User: My target is Cmr5, a protein of bacterial type III-B CRISPR systems. How does this 66-residue minibinder sit on it?

Target: MRTLGQMRSEFALKKVLENQTLKTLKPFSAGAPSMILQNGFGQALAFWAAKGKYEHMALLTVIREWFNKNGNDFFKSNTLEEFMIKISESSQQDYFEAQQETMHLLEWVKRYANAFIKDIQKEEA

Starting binder: SASAALEALRQLREKFRERYNQFAAELGADEDDEGEYDVEMAFLRKYPGFSREFLEALAEYARESQ

Backbone model:
Amino acid sequence: MRTLGQMRSEFALKKVLENQTLKTLKPFSAGAPSMILQNGFGQALAFWAAKGKYEHMALLTVIREWFNKNGNDFFKSNTLEEFMIKISESSQQDYFEAQQETMHLLEWVKRYANAFIKDIQKEEA
Amino acid sequence: SASAALEALRQLREKFRERYNQFAAELGADEDDEGEYDVEMAFLRKYPGFSREFLEALAEYARESQ
């Protein structure tokens, strides 16, 4: 039997490796946890979705897929739009727990992106 | 209607992107710049209501699509 922390770490690694050629994901993932903490979970996700660059959509997809695989059934969703709306409509407790779970996931994503995604300028030199 | 709500969402996203790009240009920042995190944080601080506006448009689209 595996702990939630082990599953989260393994999931994050798999998703980072699947997105390994997306070089902009590395600097974006480094700041993503702070953006959630400073602006709120739902607001950060809304900003990323509205901006909609490849790294934003990739990270949003990783987060949604994690909640579909694990966690509260309330957050299971068929589209990113549905997921984000469910976050905005969730109870204070469900919202806080979802934010905390996302923070734990994104800490692993940040670590693995740092380890496995090459810097934009260095790889071309 | 779902179609009208989707179009409203698309128009809002485009308006947001124009506003964000103008804000970034005023700061002398490039979107592919390693400093984009700082620009994004500054934008959210200056325009705190954008997320609510976007989420409301998403919610309307979801209601119209049911």
């Amino acid at each position: 039997m595996r702990t939630l922390g082990q599953m989260r770490s393994e999931f994050a690694l798999k998703k980072v490796l699947e997105n390994q050629t997306l070089k902009t994901l590395k600097p974006f993932s480094a700041g993503a946890p702070s953006m959630i903490l400073q602006n709120g979970f739902g607001q950060a996700l809304a900003f990323w979705a509205a901006k909609g660059k490849y790294e934003h959509m990739a990270l949003l997809t990783v987060i949604r897929e994690w909640f579909n695989k694990n966690g509260n059934d309330f957050f299971k969703s068929n589209t990113l739009e549905e997921f984000m709306i469910k976050i905005s409509e969730s109870s204070q407790q469900d919202y806080f727990e979802a934010q905390q779970e996302t923070m734990h996931l994104l800490e692993w994503v940040k670590r693995y992106a740092n380890a496995f995604i090459k810097d934009i300028q260095k790889e071309e030199a | 209607s779902a179609s009208a709500a989707l179009e409203a969402l698309r128009q809002l996203r485009e308006k947001f992107r124009e506003r964000y790009n103008q804000f970034a240009a005023e700061l002398g920042a490039d979107e592919d710049d390693e400093g984009e995190y700082d620009v994004e944080m500054a934008f959210l601080r200056k325009y705190p209501g954008f997320s609510r506006e976007f989420l409301e448009a998403l919610a309307e689209y979801a209601r119209e699509s049911q």

Reply: Three binder helices cover a mostly helical surface. Helix 1 meets target A49 to K51 and F47. Helix 2 lies across target M35 and F47, with acidic side chains reaching target K51 and K53. Helix 3 runs from target Q43 and A46 to I85. These structures and all the binding effects, however plausible, are computed rather than measured.

User: The first mutant combines R13K, E40M and R52Q. R13 hydrogen-bonds to the target's A49 backbone and touches A50. E40 pairs with target K51, hydrogen-bonds to H56 and contacts M35 and F47. R52 has no steady contact. What is the impact on binding strength?

Reply: Predicted strength is about unchanged, so the start remains the reference, our best design so far. K13 keeps only target A50, M40 rests against target M35, F47 and K51, and Q52 grazes target Q43. Nonpolar contact may offset the lost polar bonds.

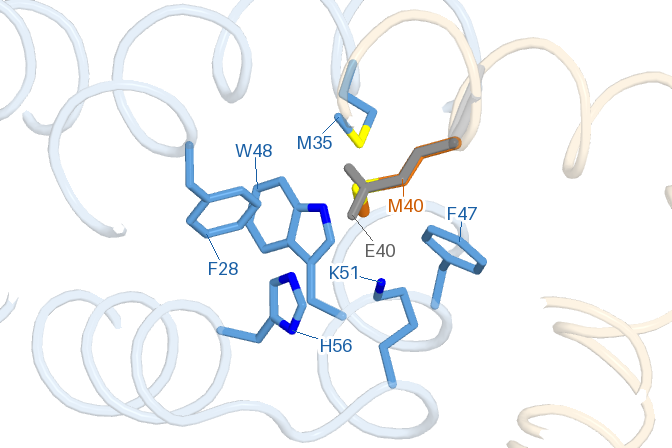
E40M near target M35, F47, K51 and H56, with the old side chain gray, the new orange and target residues blue. These views use one predicted model apiece and draw its polar contacts as dashes; some don't hold up in repeat predictions, and the text doesn't count them.

User: Do E31D, F50A and A62V together favour or disfavour binding? E31 pairs with target K53, F50 covers target F47 and A50, and A62 touches target I85.

Reply: They are predicted to favour it, and this mutant becomes the reference. D31 and A50 make no steady target contact, but the larger V62 reaches target E81 as well as I85. The binder's P48 backbone replaces S51 in bonding to target Q43. Helix 3 may settle better, though no single substitution can be credited.

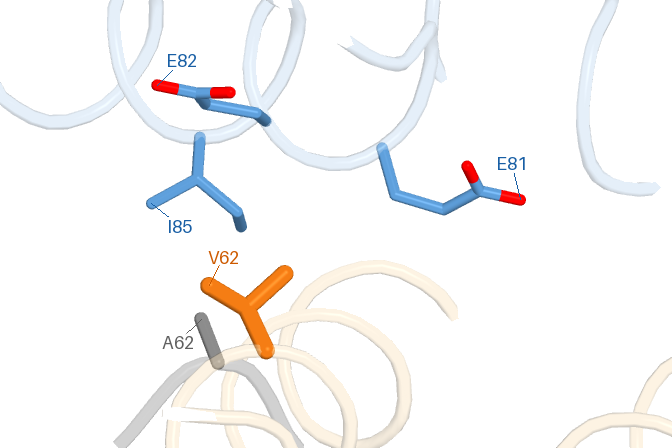
A62V beside target E81, E82 and I85.

User: True or false: R13K alone, replacing the arginine bonded to the target's A49 backbone, would favour binding.

Reply: False; it is predicted to disfavour binding strongly. No reliable bound arrangement emerges. Lysine keeps the charge but lacks arginine's broad hydrogen-bonding group. That may matter, but the first mutant tolerates it, so the cost seems to depend on context.

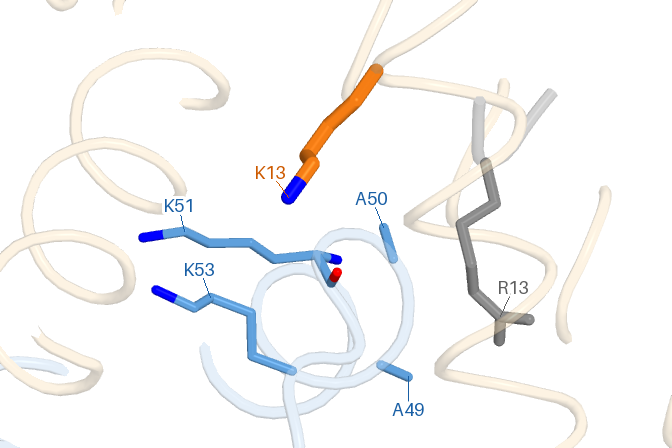
R13K laid onto the reference's pose, near target A49, A50, K51 and K53.

User: How do F16V, E40M and L55A alter the interaction? F16 lies against target F47 and A50, E40 bonds to target K51 and H56, and L55 touches target A46.

Reply: The predicted interaction is greatly diminished, with no convincing placement of the binder. Since E40M is tolerated in the first mutant, shrinking two hydrophobic side chains is the likelier cause.

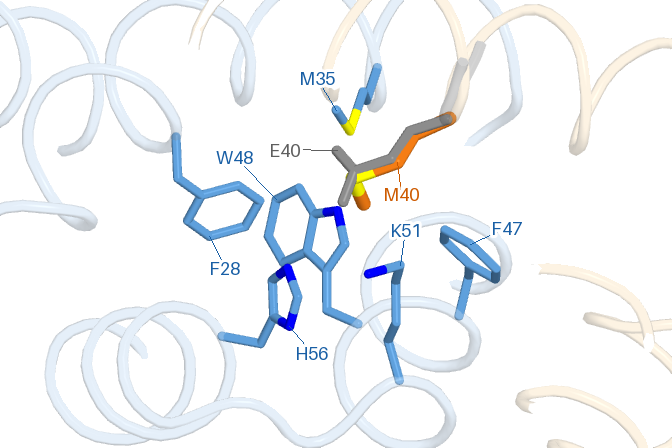
E40M amid target F28, M35, F47, W48, K51 and H56.

User: E36 forms a salt bridge with target K51. How would you describe the impact of E36R?

Reply: Strongly negative, by prediction. The binder has no dependable pose. Reversing the charge beside target K51 and K53 probably turns attraction into repulsion.

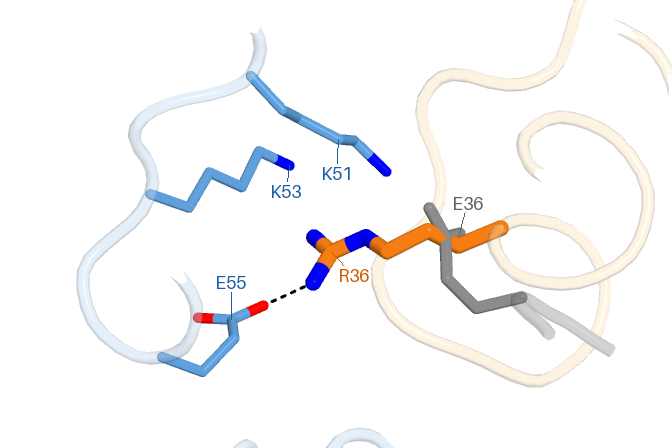
E36R near target K51, K53 and E55.

User: S51 now touches target A46. Can I order S51I without worrying about losing binding?

Reply: Going by the prediction, yes: binding should improve greatly, and this becomes the reference. I51 nestles against target Q43 and F47. Binder Y37 gains a hydrogen bond to target S34, while P48 loses its bond to target Q43. The branched hydrocarbon probably fills space beside the target's aromatic ring that serine leaves open.

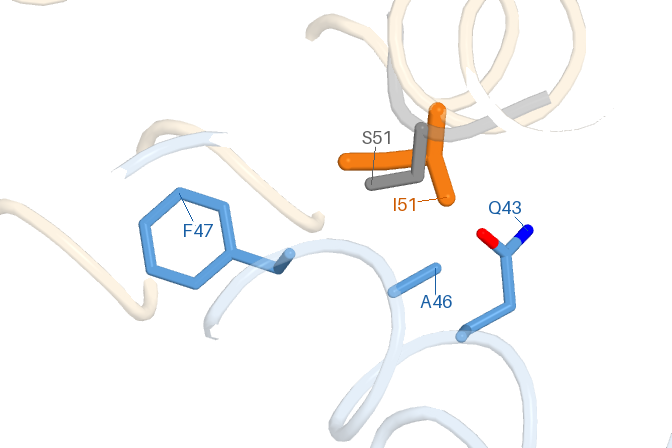
S51I beside target Q43, A46 and F47.

User: What do Y37L, E40F and I51E do to binding strength? Y37 contacts target G31 and M35 and bonds to S34, E40 bonds to target K51 and H56, and I51 meets target Q43 and F47.

Reply: Predicted strength falls sharply, and the binder cannot be placed with confidence. Polar bonds are removed while a charge arrives beside target F47; either could be responsible.

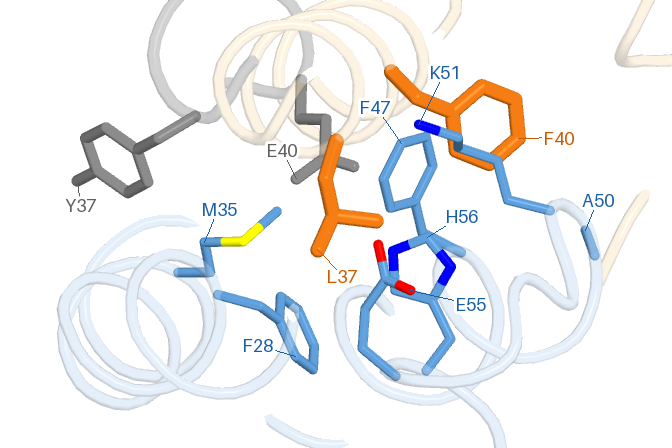
Y37L and E40F laid onto the reference's pose, near target M35, F47, K51 and H56.

User: F43 leans on target F47. Does F43I favour or disfavour binding?

Reply: It heavily disfavours predicted binding, leaving no trustworthy pose. Isoleucine is also hydrophobic, so the ring's shape and reach probably matter, whether against the target or within the binder's fold.

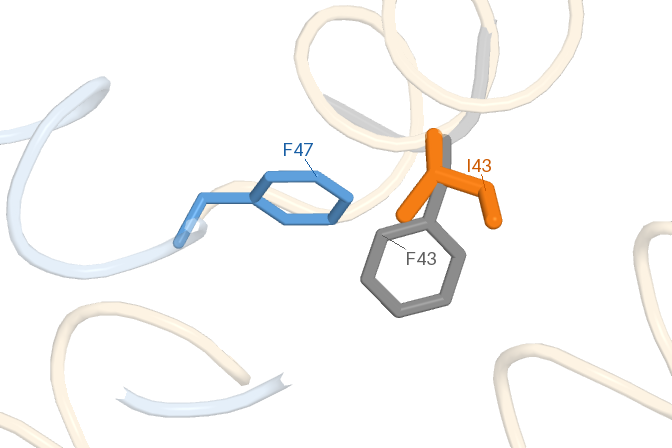
F43I beside target F47.

User: R17 touches target K51 and hydrogen-bonds to its backbone. True or false: R17Q would favour binding.

Reply: False; predicted binding is essentially unaffected, and the reference stays. Q17 bonds to the backbone of target A50 and K51, suggesting that a neutral hydrogen-bond donor can replace the charged one.

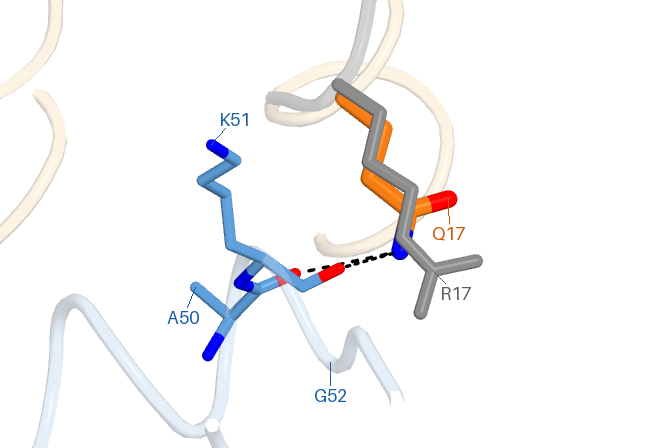
R17Q near target A50, K51 and G52.

User: How does Y37T alter the interaction, given Y37's contacts with target G31, S34 and M35?

Reply: The modelled interaction is diminished. T37 keeps only target G31, although binder I51 picks up target A46. Threonine has a hydroxyl but seems too short to reach target S34 or cover M35.

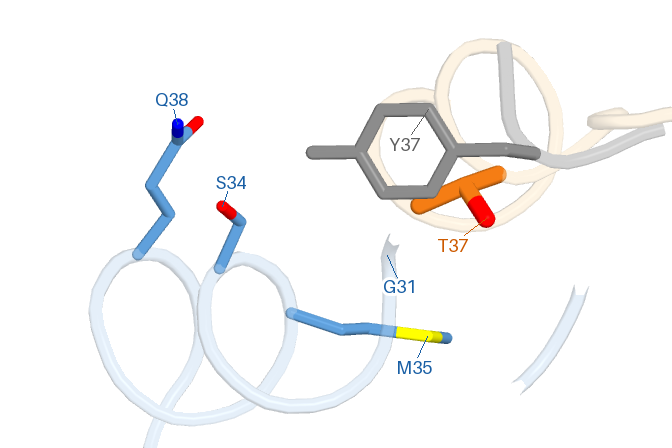
Y37T near target G31, S34, M35 and Q38.

User: How would you describe Y37T combined with L55A and A59H? Besides those Y37 contacts, L55 touches target A46 and A59 grazes target I85.

Reply: Very negative, the prediction suggests. T37 again keeps only target G31, A55 loses contact, and H59 rests on target I85. Binder I51 trades target Q43 for A46. The drop exceeds that of Y37T alone, implicating one or both helix 3 substitutions.

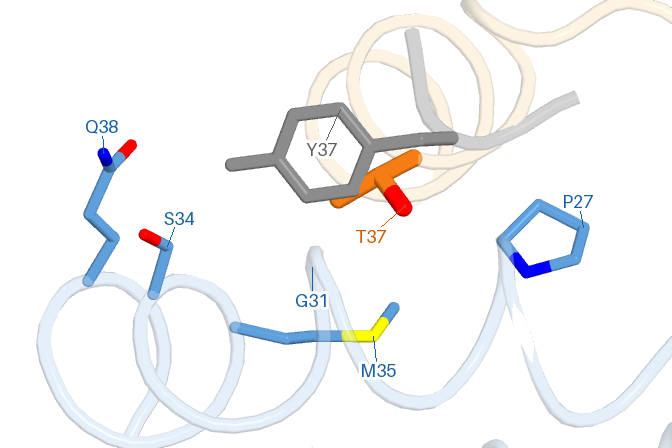
Y37T near target P27, G31, S34, M35 and Q38.

User: Can I order L55W, A59Q and V62I without losing binding? L55 meets target A46, A59 brushes target I85, and V62 contacts target E81 and I85.

Reply: No, binding is expected to drop steeply. W55 spreads over target G42, A46, M84 and S88, Q59 skims target I85 and S88, and I62 loses target E81. The extra contacts don't explain the drop; three larger side chains may crowd helix 3.

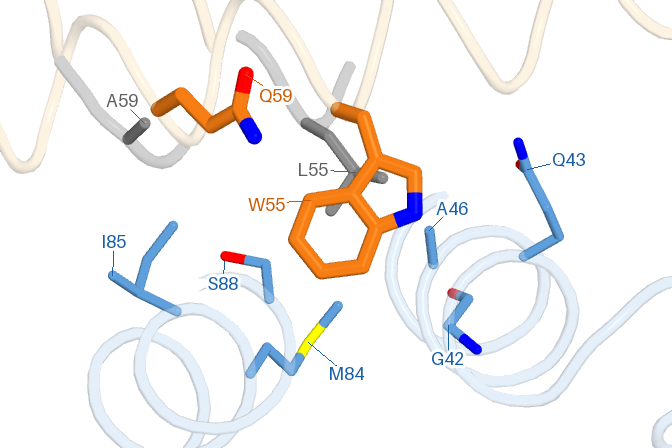
L55W and A59Q near target G42, A46, M84, I85 and S88.

User: What impact does R13F have on binding strength, given R13's hydrogen bond to the target's A49 backbone?

Reply: Predicted strength decreases greatly, with no credible pose. Phenylalanine cannot donate that bond. Some lysine mutants manage without it, however, so a rigid, uncharged ring may also fit poorly here.

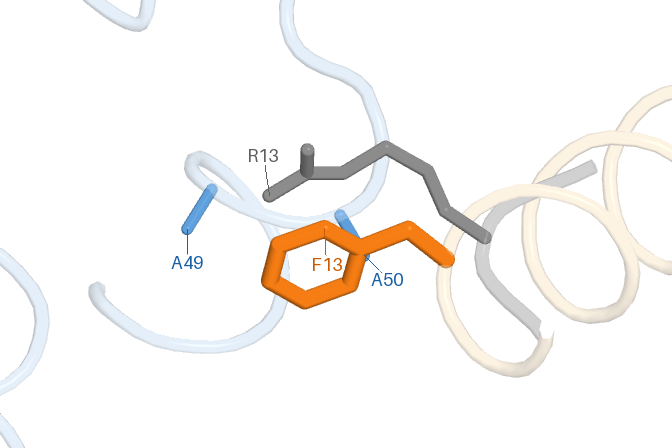
R13F beside target A49 and A50.

User: F54 covers target A49 and A50. Does F54Y favour or disfavour binding?

Reply: It disfavours binding in the model. Y54 keeps both contacts and binder Y37 and I51 even gain some, so contacts don't explain the loss. Burying a hydroxyl against the target's alanines may be costly.

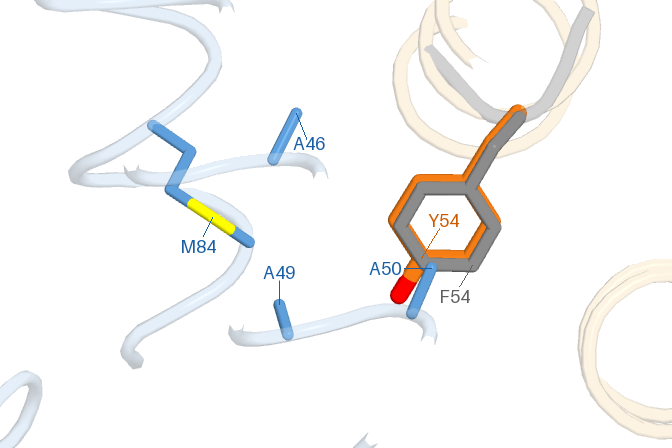
F54Y near target A46, A49, A50 and M84.

User: In this reference, E36 pairs with target K51 and K53 but sits near the like-charged target E55. True or false: E36F would favour binding.

Reply: False; it is predicted to disfavour binding strongly. F36 hardly reaches target K51, and binder Y37 loses target M35 and its bond to S34. Binder D31 now pairs with target K53, apparently without compensating. Together with E36R, this suggests that position 36 needs its negative charge.

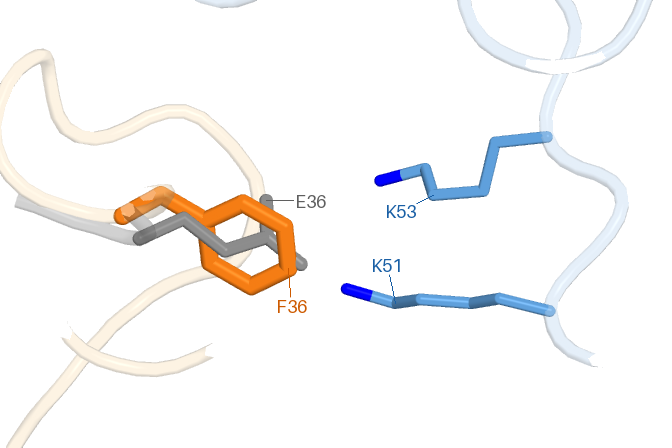
E36F beside target K51 and K53.

User: L44 contacts target N39 and F47. How does L44M alter the interaction?

Reply: The predicted interaction is enhanced, making this the reference. M44 keeps both contacts and adds target M35, while binder Y37 packs against target S34 and I51 against target A46. The longer, flexible methionine probably follows this surface more closely.

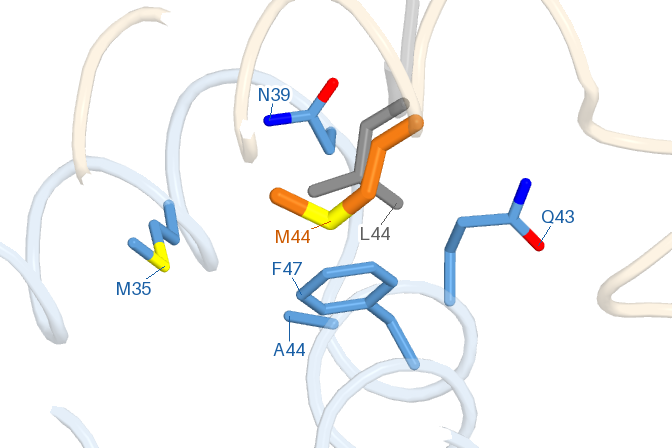
L44M amid target M35, N39, Q43, A44 and F47.

User: How would you describe the impact of R13K, R17Q and M41K? R13 bonds to the target's A49 backbone, R17 to the backbone of target K51 and G52, and M41 touches target M35 and Q38.

Reply: Negligible, by prediction, so the reference stays. K13 and Q17 lose those bonds but touch target A50 and K51, respectively. K41 bonds to target S34 and keeps M35. Binder Y37 shifts toward target P27, F28 and E55, while Y20 and E36 lose their bonds to target K51. Gains may balance losses in this rearranged interface.

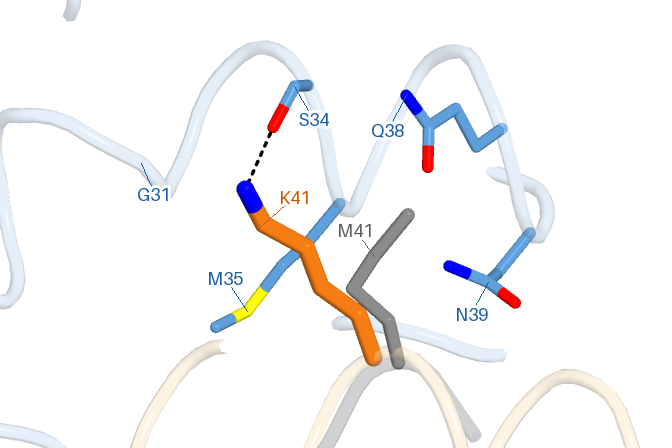
M41K near target G31, S34, M35, Q38 and N39.

User: R63 has no steady target contact. Can I order R63K without worrying about losing binding?

Reply: Yes, predicted binding holds steady, and the reference is kept. K63 also stays clear of the target, which probably explains why this charge-preserving substitution matters so little.

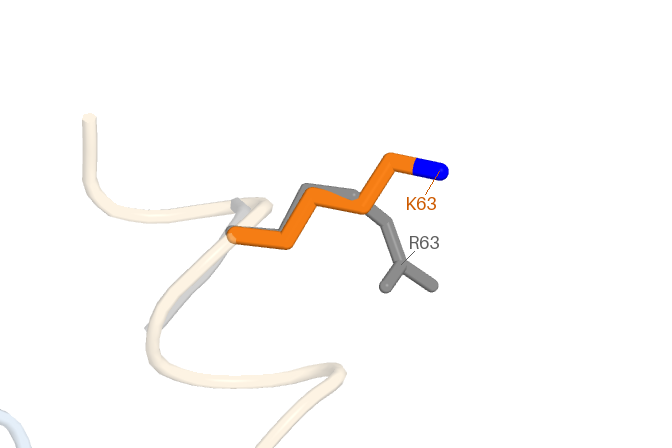
R63K, with no target residue close enough to draw.

User: Which design comes out best, and what does this target want?

Reply: The best carries E31D, F50A, A62V, S51I and L44M. It is predicted to bind far better than the start, with a confidently modelled interface.

Final binder: SASAALEALRQLREKFRERYNQFAAELGADDDDEGEYDVEMAFMRKYPGAIREFLEALAEYVRESQ

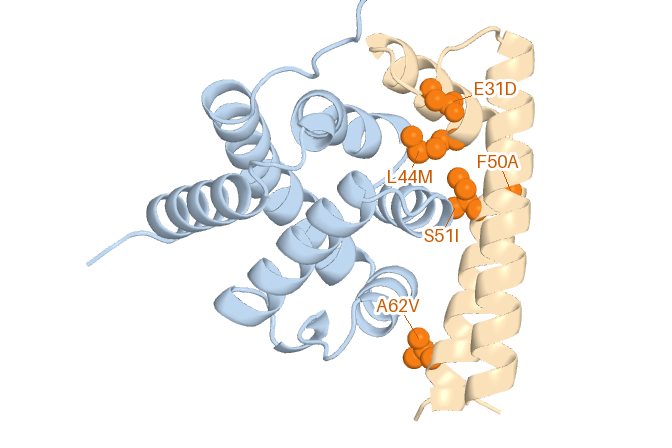
The final complex, with the target pale blue, the binder pale orange and side chains that differ from the start as orange spheres.

The predictions favour close hydrophobic packing around target M35, F47 and A46 to A50. On the binder, that means phenylalanine at 43 and 54, methionine at 44 and isoleucine at 51. Keeping F16, L55 and V62 looks prudent, though they are only changed alongside other positions.

Around that patch, they favour a negative charge at binder 36 facing target K51, and tyrosine at 37 reaching target S34. Arginine is the safest choice at 13, where lysine is tolerated only in some combinations. Binder 17 accepts glutamine and 63 accepts lysine, while 40 can take methionine in at least one setting.

They argue against removing or reversing the charge at binder 36, shortening 37, replacing the ring at 43, putting a ring at 13, adding a hydroxyl at 54, or enlarging 55, 59 and 62 together.